# Designing a minibinder for an mRNA interferase

The target is an mRNA interferase from Planctomycetota.

Target sequence: MKRPSRGQVWLVNLEPVVGHEQGRVRPALVLSDDVLNHGPSGLVTVLPVTTRRRDIPLHLPLQAGTGGLDQDSWVLCDQVRTISRRRLLRSYGSVDKSVMSAIEELVRVALGL

Starting binder sequence: MTIEEKAERVLRVILRMFGEALAKAKSPEEAEKIKKRYGRYLPKMYVYFGLEYIKELKEEENQ

Here is the predicted structure of the unmutated complex.
């Protein structure tokens, strides 16, 4: 059974999508707390990761190697998605606390928290 | 939180991550790559947070 944890990067299936949503099978960063991630809902909240630069300030740069990613990437802190854990395909690794803190701050701005 | 406060908060996060990335750079070439990745944030922040739009609206009101 897959057990996602906050700060992990997983390959996920984000299809289908509508409009400007980031789709496809791609890496995503687990944002939700482990209370949700390991709870009975079967849900997890993630942020998509892309290698395409969009020049949006809420897209945080990640260096290759971070979270087990093999390329320079961006975390889309403005595309918070709650999905079924069944969409998780395999884990890559975890980001460190400094990177996670940065992501949390950008998500707070994006959501007005 | 005002638009300016949101923009400043994003900038502080980006500058911290930039500094941490530079501190980890293993070569001048890696450092230059990092500088280029982060160097485009300031112009985009003005557009994204609507700061130029607000400036344009004030100029139109004064016409």
């Amino acid at each position: 059974m897959k057990r996602p944890s906050r700060g992990q990067v997983w390959l996920v299936n984000l299809e289908p999508v509508v409009g400007h949503e980031q789709g496809r099978v791609r890496p995503a960063l687990v944002l939700s707390d482990d209370v949700l991630n390991h709870g009975p809902s079967g849900l997890v909240t993630v942020l998509p990761v892309t290698t395409r630069r969009r020049d949006i300030p809420l897209h945080l740069p990640l260096q290759a190697g971070t979270g087990g990613l093999d390329q320079d990437s961006w975390v889309l802190c403005d595309q918070v998605r709650t999905i079924s854990r069944r969409r998780l395909l395999r884990s890559y690794g975890s980001v460190d606390k400094s990177v996670m803190s940065a992501i949390e701050e950008l998500v707070r701005v994006a959501l007005g928290l | 939180m005002t638009i300016e406060e949101k923009a400043e908060r994003v900038l502080r996060v980006i500058l911290r991550m930039f500094g941490e990335a530079l501190a980890k750079a293993k070569s001048p070439e890696e450092a230059e790559k990092i500088k280029k990745r982060y160097g485009r944030y300031l112009p985009k922040m003005y557009v994204y947070f609507g700061l130029e739009y607000i400036k344009e609206l004030k100029e139109e009101e004064n016409q």

All structures and effects on binding described here are computed predictions, not measurements.

## Both binder helices and their target partners

Q: A colleague thinks a binder carrying Lys6Glu, Glu20Ser and Tyr38Phe binds more poorly than its parent, the starting design. Do the predictions agree?

A: Yes, predicted binding is far weaker. In the parent, Lys6 rests against target Val109, Glu20 hydrogen-bonds to target Ser98, and Tyr38 lies against target Pro61. The variant cannot be placed reliably on the target, so its contacts offer no explanation. The parent, always the best design so far, is kept.

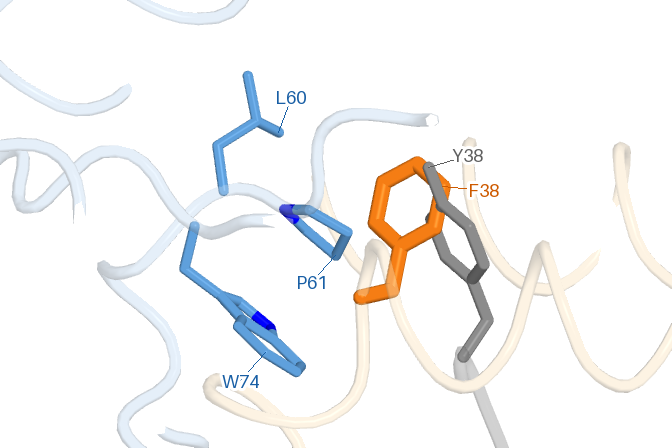
Tyr38Phe overlaid on the parent's pose near target Leu60, Pro61 and Trp74, with the old side chain gray, the new one orange and target residues blue. In every panel, a dashed line is a polar contact in that particular model; only those that persist from model to model count as bonds in the text.

Q: Are Arg9Tyr and Tyr38Met together favorable or unfavorable for binding?

A: Strongly unfavorable in the prediction, and both are dropped. Binder Arg9 forms a salt bridge with target Glu105 and touches target Val109. Tyrosine cannot supply that positive charge, while methionine at 38 removes the ring beside target Pro61. Either loss could matter, but the variant's placement is too uncertain to tell.

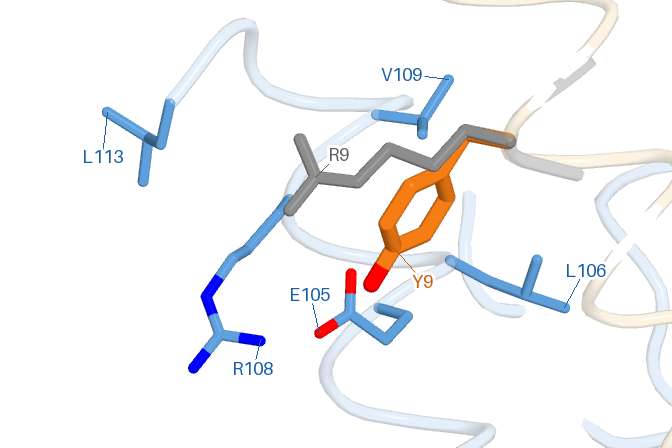
Arg9Tyr overlaid on the parent's pose, near target Glu105, Arg108 and Val109.

Q: Do Glu20Tyr, Tyr38Thr and Tyr48Phe improve complementarity with the target?

A: No, predicted binding worsens, and the parent stays. The mutations alter the side chains that meet target Ser98, Pro61 and, in the case of binder Tyr48, target Ile56 and Pro57. Again no dependable pose emerges. Every variant so far replaces binder Tyr38, which suggests that it matters, although none changes it alone.

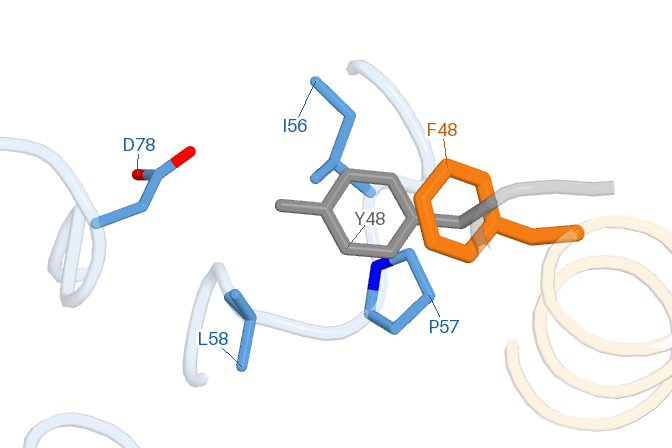
Tyr48Phe beside target Ile56, Pro57, Leu58 and Asp78.

## Binder helix 2 near target Arg53 and Pro61

Q: Is binding increased, decreased or unchanged by Arg37Gln?

A: Predicted binding increases, and this variant becomes the parent. Binder Arg37 makes a salt bridge with target Asp72, but also sits close to the positive target Arg53. Neutral glutamine gives up both charge interactions. It still fits against target Pro61, Asp72 and Trp74, and keeps the hydrogen bonds, including one to target Gln63.

Binder Ile34 also gains contact with target Gln63, and binder Lys36 a backbone hydrogen bond to target Arg53. Relief of repulsion, together with these additions, plausibly outweighs the lost salt bridge.

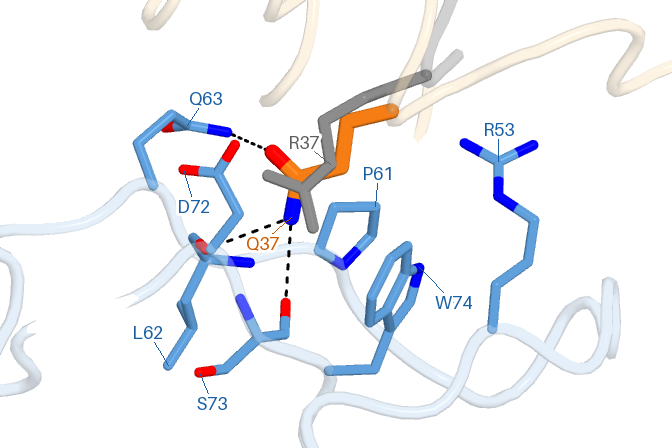
Arg37Gln among target Arg53, Pro61, Gln63, Asp72 and Trp74.

Q: True or false: Lys33Arg with Tyr41Leu would impair recognition of the target?

A: False; modelled recognition improves, and both mutations are carried forward. Binder position 33 only grazes target Asp72 with either side chain. Binder Tyr41 touches target Pro57 and hydrogen-bonds to its backbone, whereas Leu41 settles against target Asp55 and Pro61, and binder Ile14 now reaches target Pro57. A smaller nonpolar side chain may let both helices fit this loop better, though its effect is not isolated.

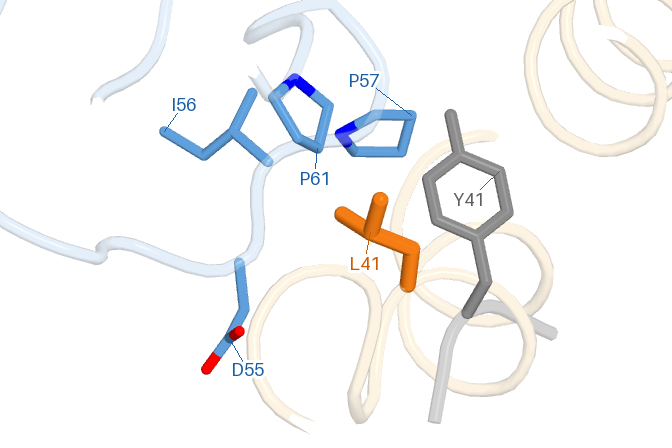
Tyr41Leu beside target Asp55, Ile56, Pro57 and Pro61.

## Polar contacts at target Ser98 and Asp55

Q: Does Glu20Gln weaken binding relative to the parent, as a colleague suspects?

A: No, predicted binding is comparable, and Glu20 is retained. Both the acid and the amide hydrogen-bond to target Ser98, so a negative charge seems unnecessary here. Binder Arg16 loses its own hydrogen bond to that serine without an evident net cost.

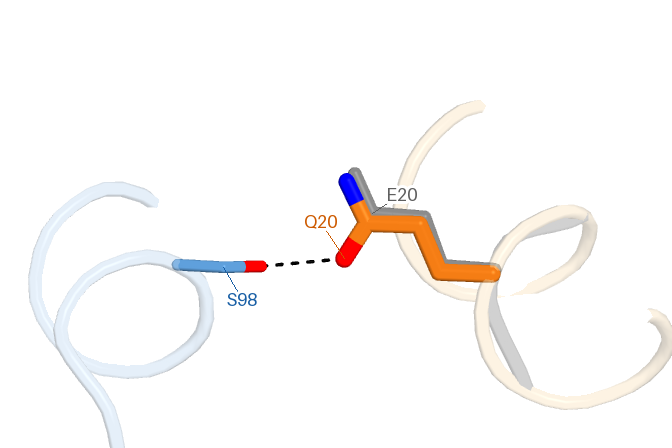
Glu20Gln next to target Ser98.

Q: Is the combination of Glu4Ala, Pro43Lys and Lys44Gly favorable or unfavorable?

A: Favorable for computed binding, so all three enter the parent. Binder positions 4 and 43 have no stable target contact before or after. Binder Lys44 leans on target Asp55, while Gly44 merely brushes target Asp55 and Pro57.

Elsewhere, binder Arg9 gains a hydrogen bond to the backbone of target Leu113, binder Arg40 moves against target Arg53 despite their like charges, and binder Lys36 and Gln37 lose backbone hydrogen bonds. These mixed changes do not readily explain the gain. Removing a proline from helix 2 may help, since proline interrupts helical hydrogen bonding.

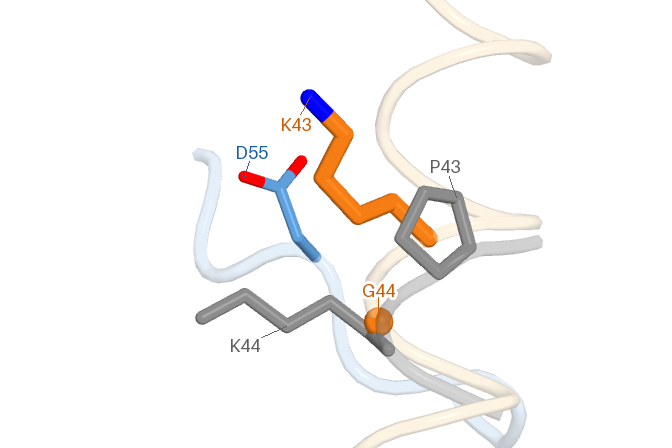
Lys44Gly and Pro43Lys, shown with target Asp55.

## Around target Pro57 and Pro61

Q: Do Gln37Met, Leu41Tyr and Glu52Leu make the interface more complementary?

A: No, predicted binding becomes far worse, and the variant is discarded. Binder Met37 touches target Pro61 and Asp72 but lacks glutamine's hydrogen bond to target Gln63. Binder Tyr41 bonds to the backbone of target Pro57 again and gives up leucine's contact with target Asp55, while binder Val10 and Ile14 both lose that proline. Binder position 52 makes no lasting contact.

Binder Arg33 gains a salt bridge with target Asp72, and binder Arg9 loses its bond to target Leu113. The bulky tyrosine may hold helix 1 away from the target loop, but methionine could share the blame.

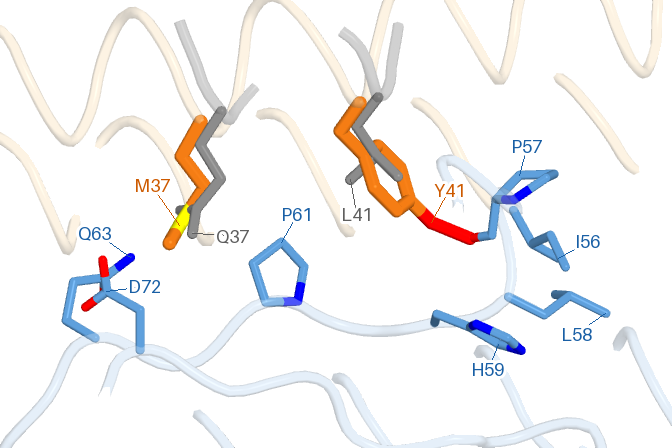
Leu41Tyr and Gln37Met near target Pro57, Pro61, Gln63 and Asp72.

Q: With Ala21Pro and Phe49Leu, is binding increased, decreased or unchanged?

A: Greatly decreased in the prediction; neither is kept. In the parent, Ala21 only skims target Gln63 and Phe49 rests on target Pro57. The variant has no trustworthy pose to compare. Proline could distort helix 1, and leucine could fill the aromatic ring's space poorly, but both explanations are inferences.

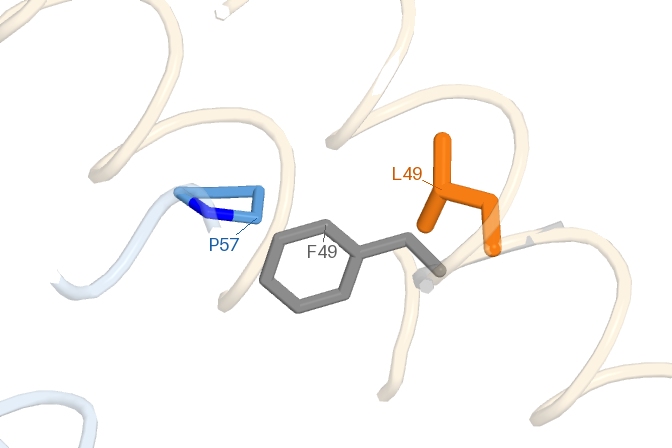
Phe49Leu beside target Pro57.

Q: Arg40Lys with Met45Ile would impair recognition. Is that true?

A: No, predicted recognition stays about level, and the parent stands. Binder Lys40 keeps arginine's contact with target Asp55 but leaves target Arg53, shedding both packing and a like-charge encounter. Binder Ile45 touches target Pro57 as methionine does.

Binder Ile14 and Phe49 lose target Pro57, and binder Arg9 loses its bond to target Leu113. Meanwhile, binder Leu41 gains target Ile56 and binder Phe49 gains target Val109. These exchanges may roughly cancel.

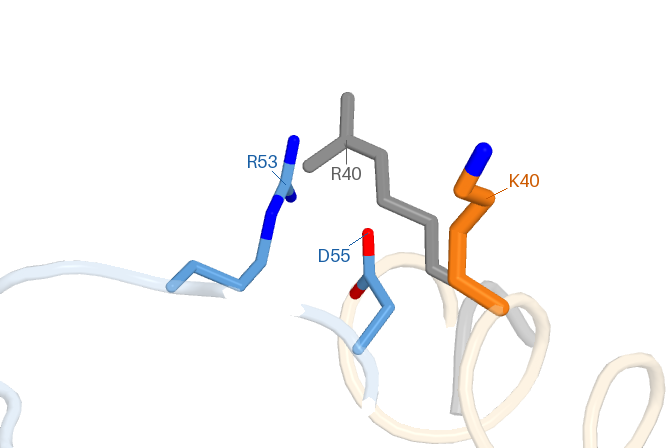
Arg40Lys near target Arg53 and Asp55.

## The binder's ends and the edge near target Val109

Q: A colleague expects the Glu61Ala variant to bind more poorly than the parent. Does it?

A: No, computed binding is about the same, and the mutation is not adopted. Binder position 61 lies at the far end of helix 2, where neither side chain makes steady contact with the target. That probably explains why removing the charge matters so little.

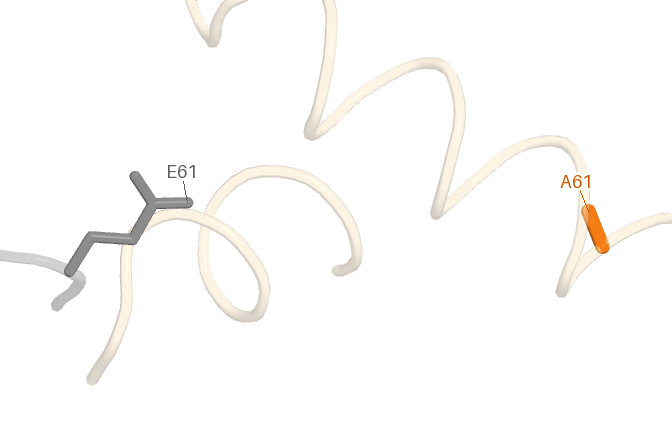
Glu61Ala with the parent overlaid on the variant's pose and no target residue near enough to draw.

Q: Would you call Lys6Trp favorable or unfavorable for binding?

A: Unfavorable, as modelled, so Lys6 stays. Tryptophan preserves lysine's contact with target Val109 and adds target Leu58, while binder Met1 reaches target Gly112. However, binder Leu41 loses target Pro57. The large ring may shift the binder at the expense of helix 2, a reminder that added contacts need not improve the overall fit.

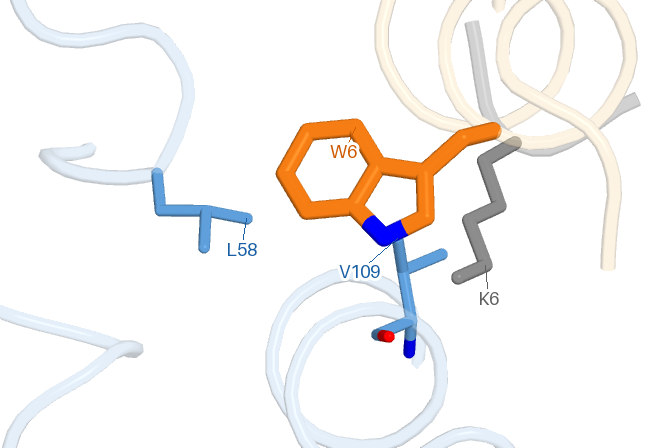
Lys6Trp beside target Leu58 and Val109.

## The nonpolar surface from target Pro61 to Val109

Q: Does pairing Leu41Arg with Lys58Glu improve complementarity?

A: No, predicted binding worsens sharply, and the parent is retained. Binder Arg41 keeps target Pro61 and hydrogen-bonds to the backbone of target Pro57, but loses leucine's packing against target Asp55 and Pro57. Binder Ile14, Met17 and Ile34 also lose target Pro57, Val99 and Gln63, respectively, although binder Met1 gains target Gly112. Binder position 58 has no stable contact either way, so the likelier cause is a long, charged side chain in a largely nonpolar site.

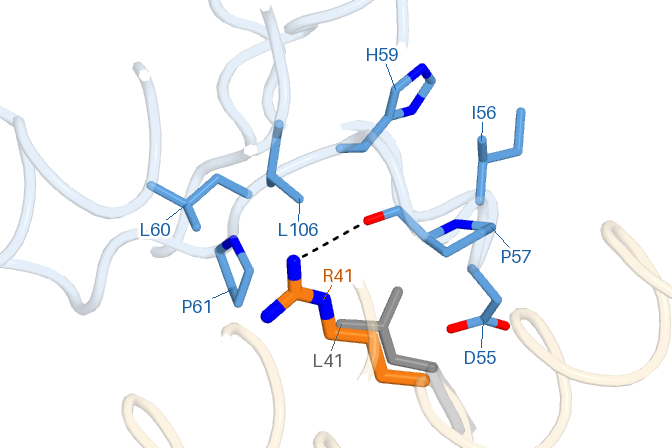
Leu41Arg among target Asp55, Pro57, Leu60, Pro61 and Leu106.

Q: How would you classify binding after Met45Phe and Leu51Glu: increased, decreased or unchanged?

A: Increased, according to the prediction, and the variant becomes the parent. Binder Phe45 takes over methionine's contact with target Pro57, and aromatic rings often stack well on proline. Binder position 51 stays out of steady contact, where glutamate may suit exposure to water. Either mutation could contribute.

The other changes do not explain the gain. Binder Arg9 loses target Val109 and Leu113 and approaches the positive target Arg108, while binder Arg40 loses target Asp55.

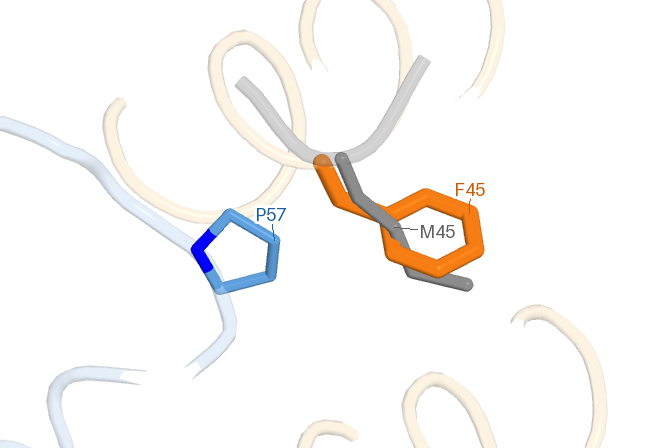
Met45Phe next to target Pro57.

Q: Is it true that Val10Lys with Gln37Tyr would impair recognition?

A: True; predicted recognition is severely impaired, and both are rejected. In the parent, Val10 nestles among target Pro57, Leu106 and Val109, while Gln37 touches target Pro61 and hydrogen-bonds to target Gln63. Burying lysine's charge would probably be costly, and tyrosine may crowd the glutamine's site. Without a reliable pose, neither idea can be checked.

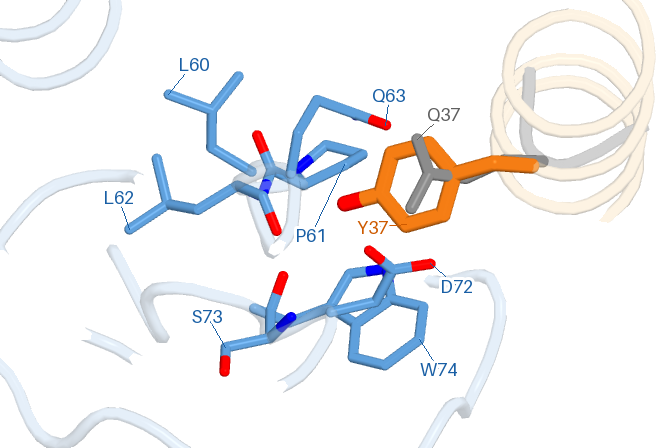
Gln37Tyr overlaid on the parent's pose, near target Pro61, Gln63, Asp72 and Trp74.

Q: In a colleague's view, Met1Val with Phe49Trp gives poorer binding than the parent. Is that so?

A: Yes, predicted binding is weaker, and the parent remains. Binder Val1 loses methionine's faint contact with target Leu113. Binder Trp49 keeps phenylalanine's contact with target Pro57 and adds target Leu58 and Val109. Binder Arg9 leaves target Arg108 and regains target Val109 and Leu113, and binder Arg33 forms a salt bridge with target Asp72. These apparent gains leave the decline unexplained.

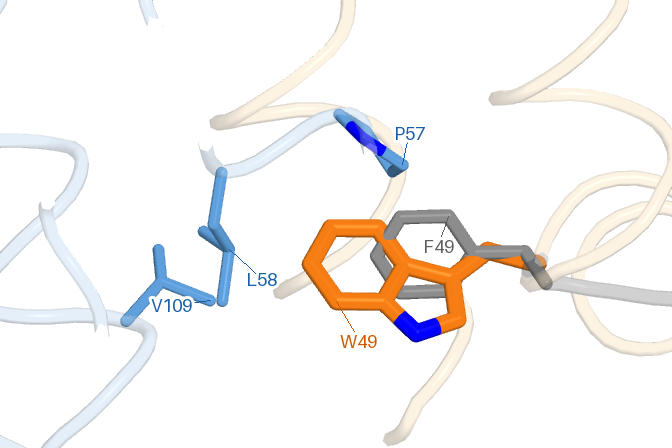
Phe49Trp beside target Pro57, Leu58 and Val109.

## The whole interface

The best design carries Glu4Ala, Lys33Arg, Arg37Gln, Tyr41Leu, Pro43Lys, Lys44Gly, Met45Phe and Leu51Glu. Its predicted binding is far better than the starting design's, and its interface is modelled with confidence.

Final binder sequence: MTIAEKAERVLRVILRMFGEALAKAKSPEEAERIKKQYGRLLKGFYVYFGEEYIKELKEEENQ

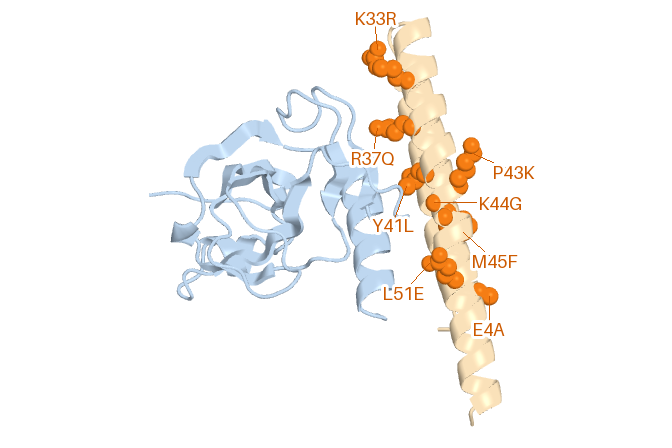
The final complex, with the target pale blue, the binder pale orange and side chains that differ from the start as orange spheres.

The predictions favor a nonpolar surround for target Pro57, supplied by binder Val10, Ile14, Phe45, Tyr48 and Phe49. On helix 1, binder Val10, Val13 and Met17 cover the target helix from Val99 to Val109. Salt bridges flank this patch, from binder Arg9 to target Glu105 and from binder Lys24 to target Asp96, while either glutamate or glutamine at binder position 20 can hydrogen-bond to target Ser98. Most of these roles are read from the modelled structure rather than from single mutations.

Near target Pro61, the predictions favor neutral, hydrogen-bonding glutamine at binder position 37, the only gain traced to a single mutation. Combined mutations also point to compact leucine at 41 and to keeping tyrosine at 38.

The predictions disfavor tryptophan at binder position 6. With less certainty, since other mutations accompany them, they also argue against tryptophan or leucine at 49, tyrosine or arginine at 41, lysine at 10, and proline within the binder's helices.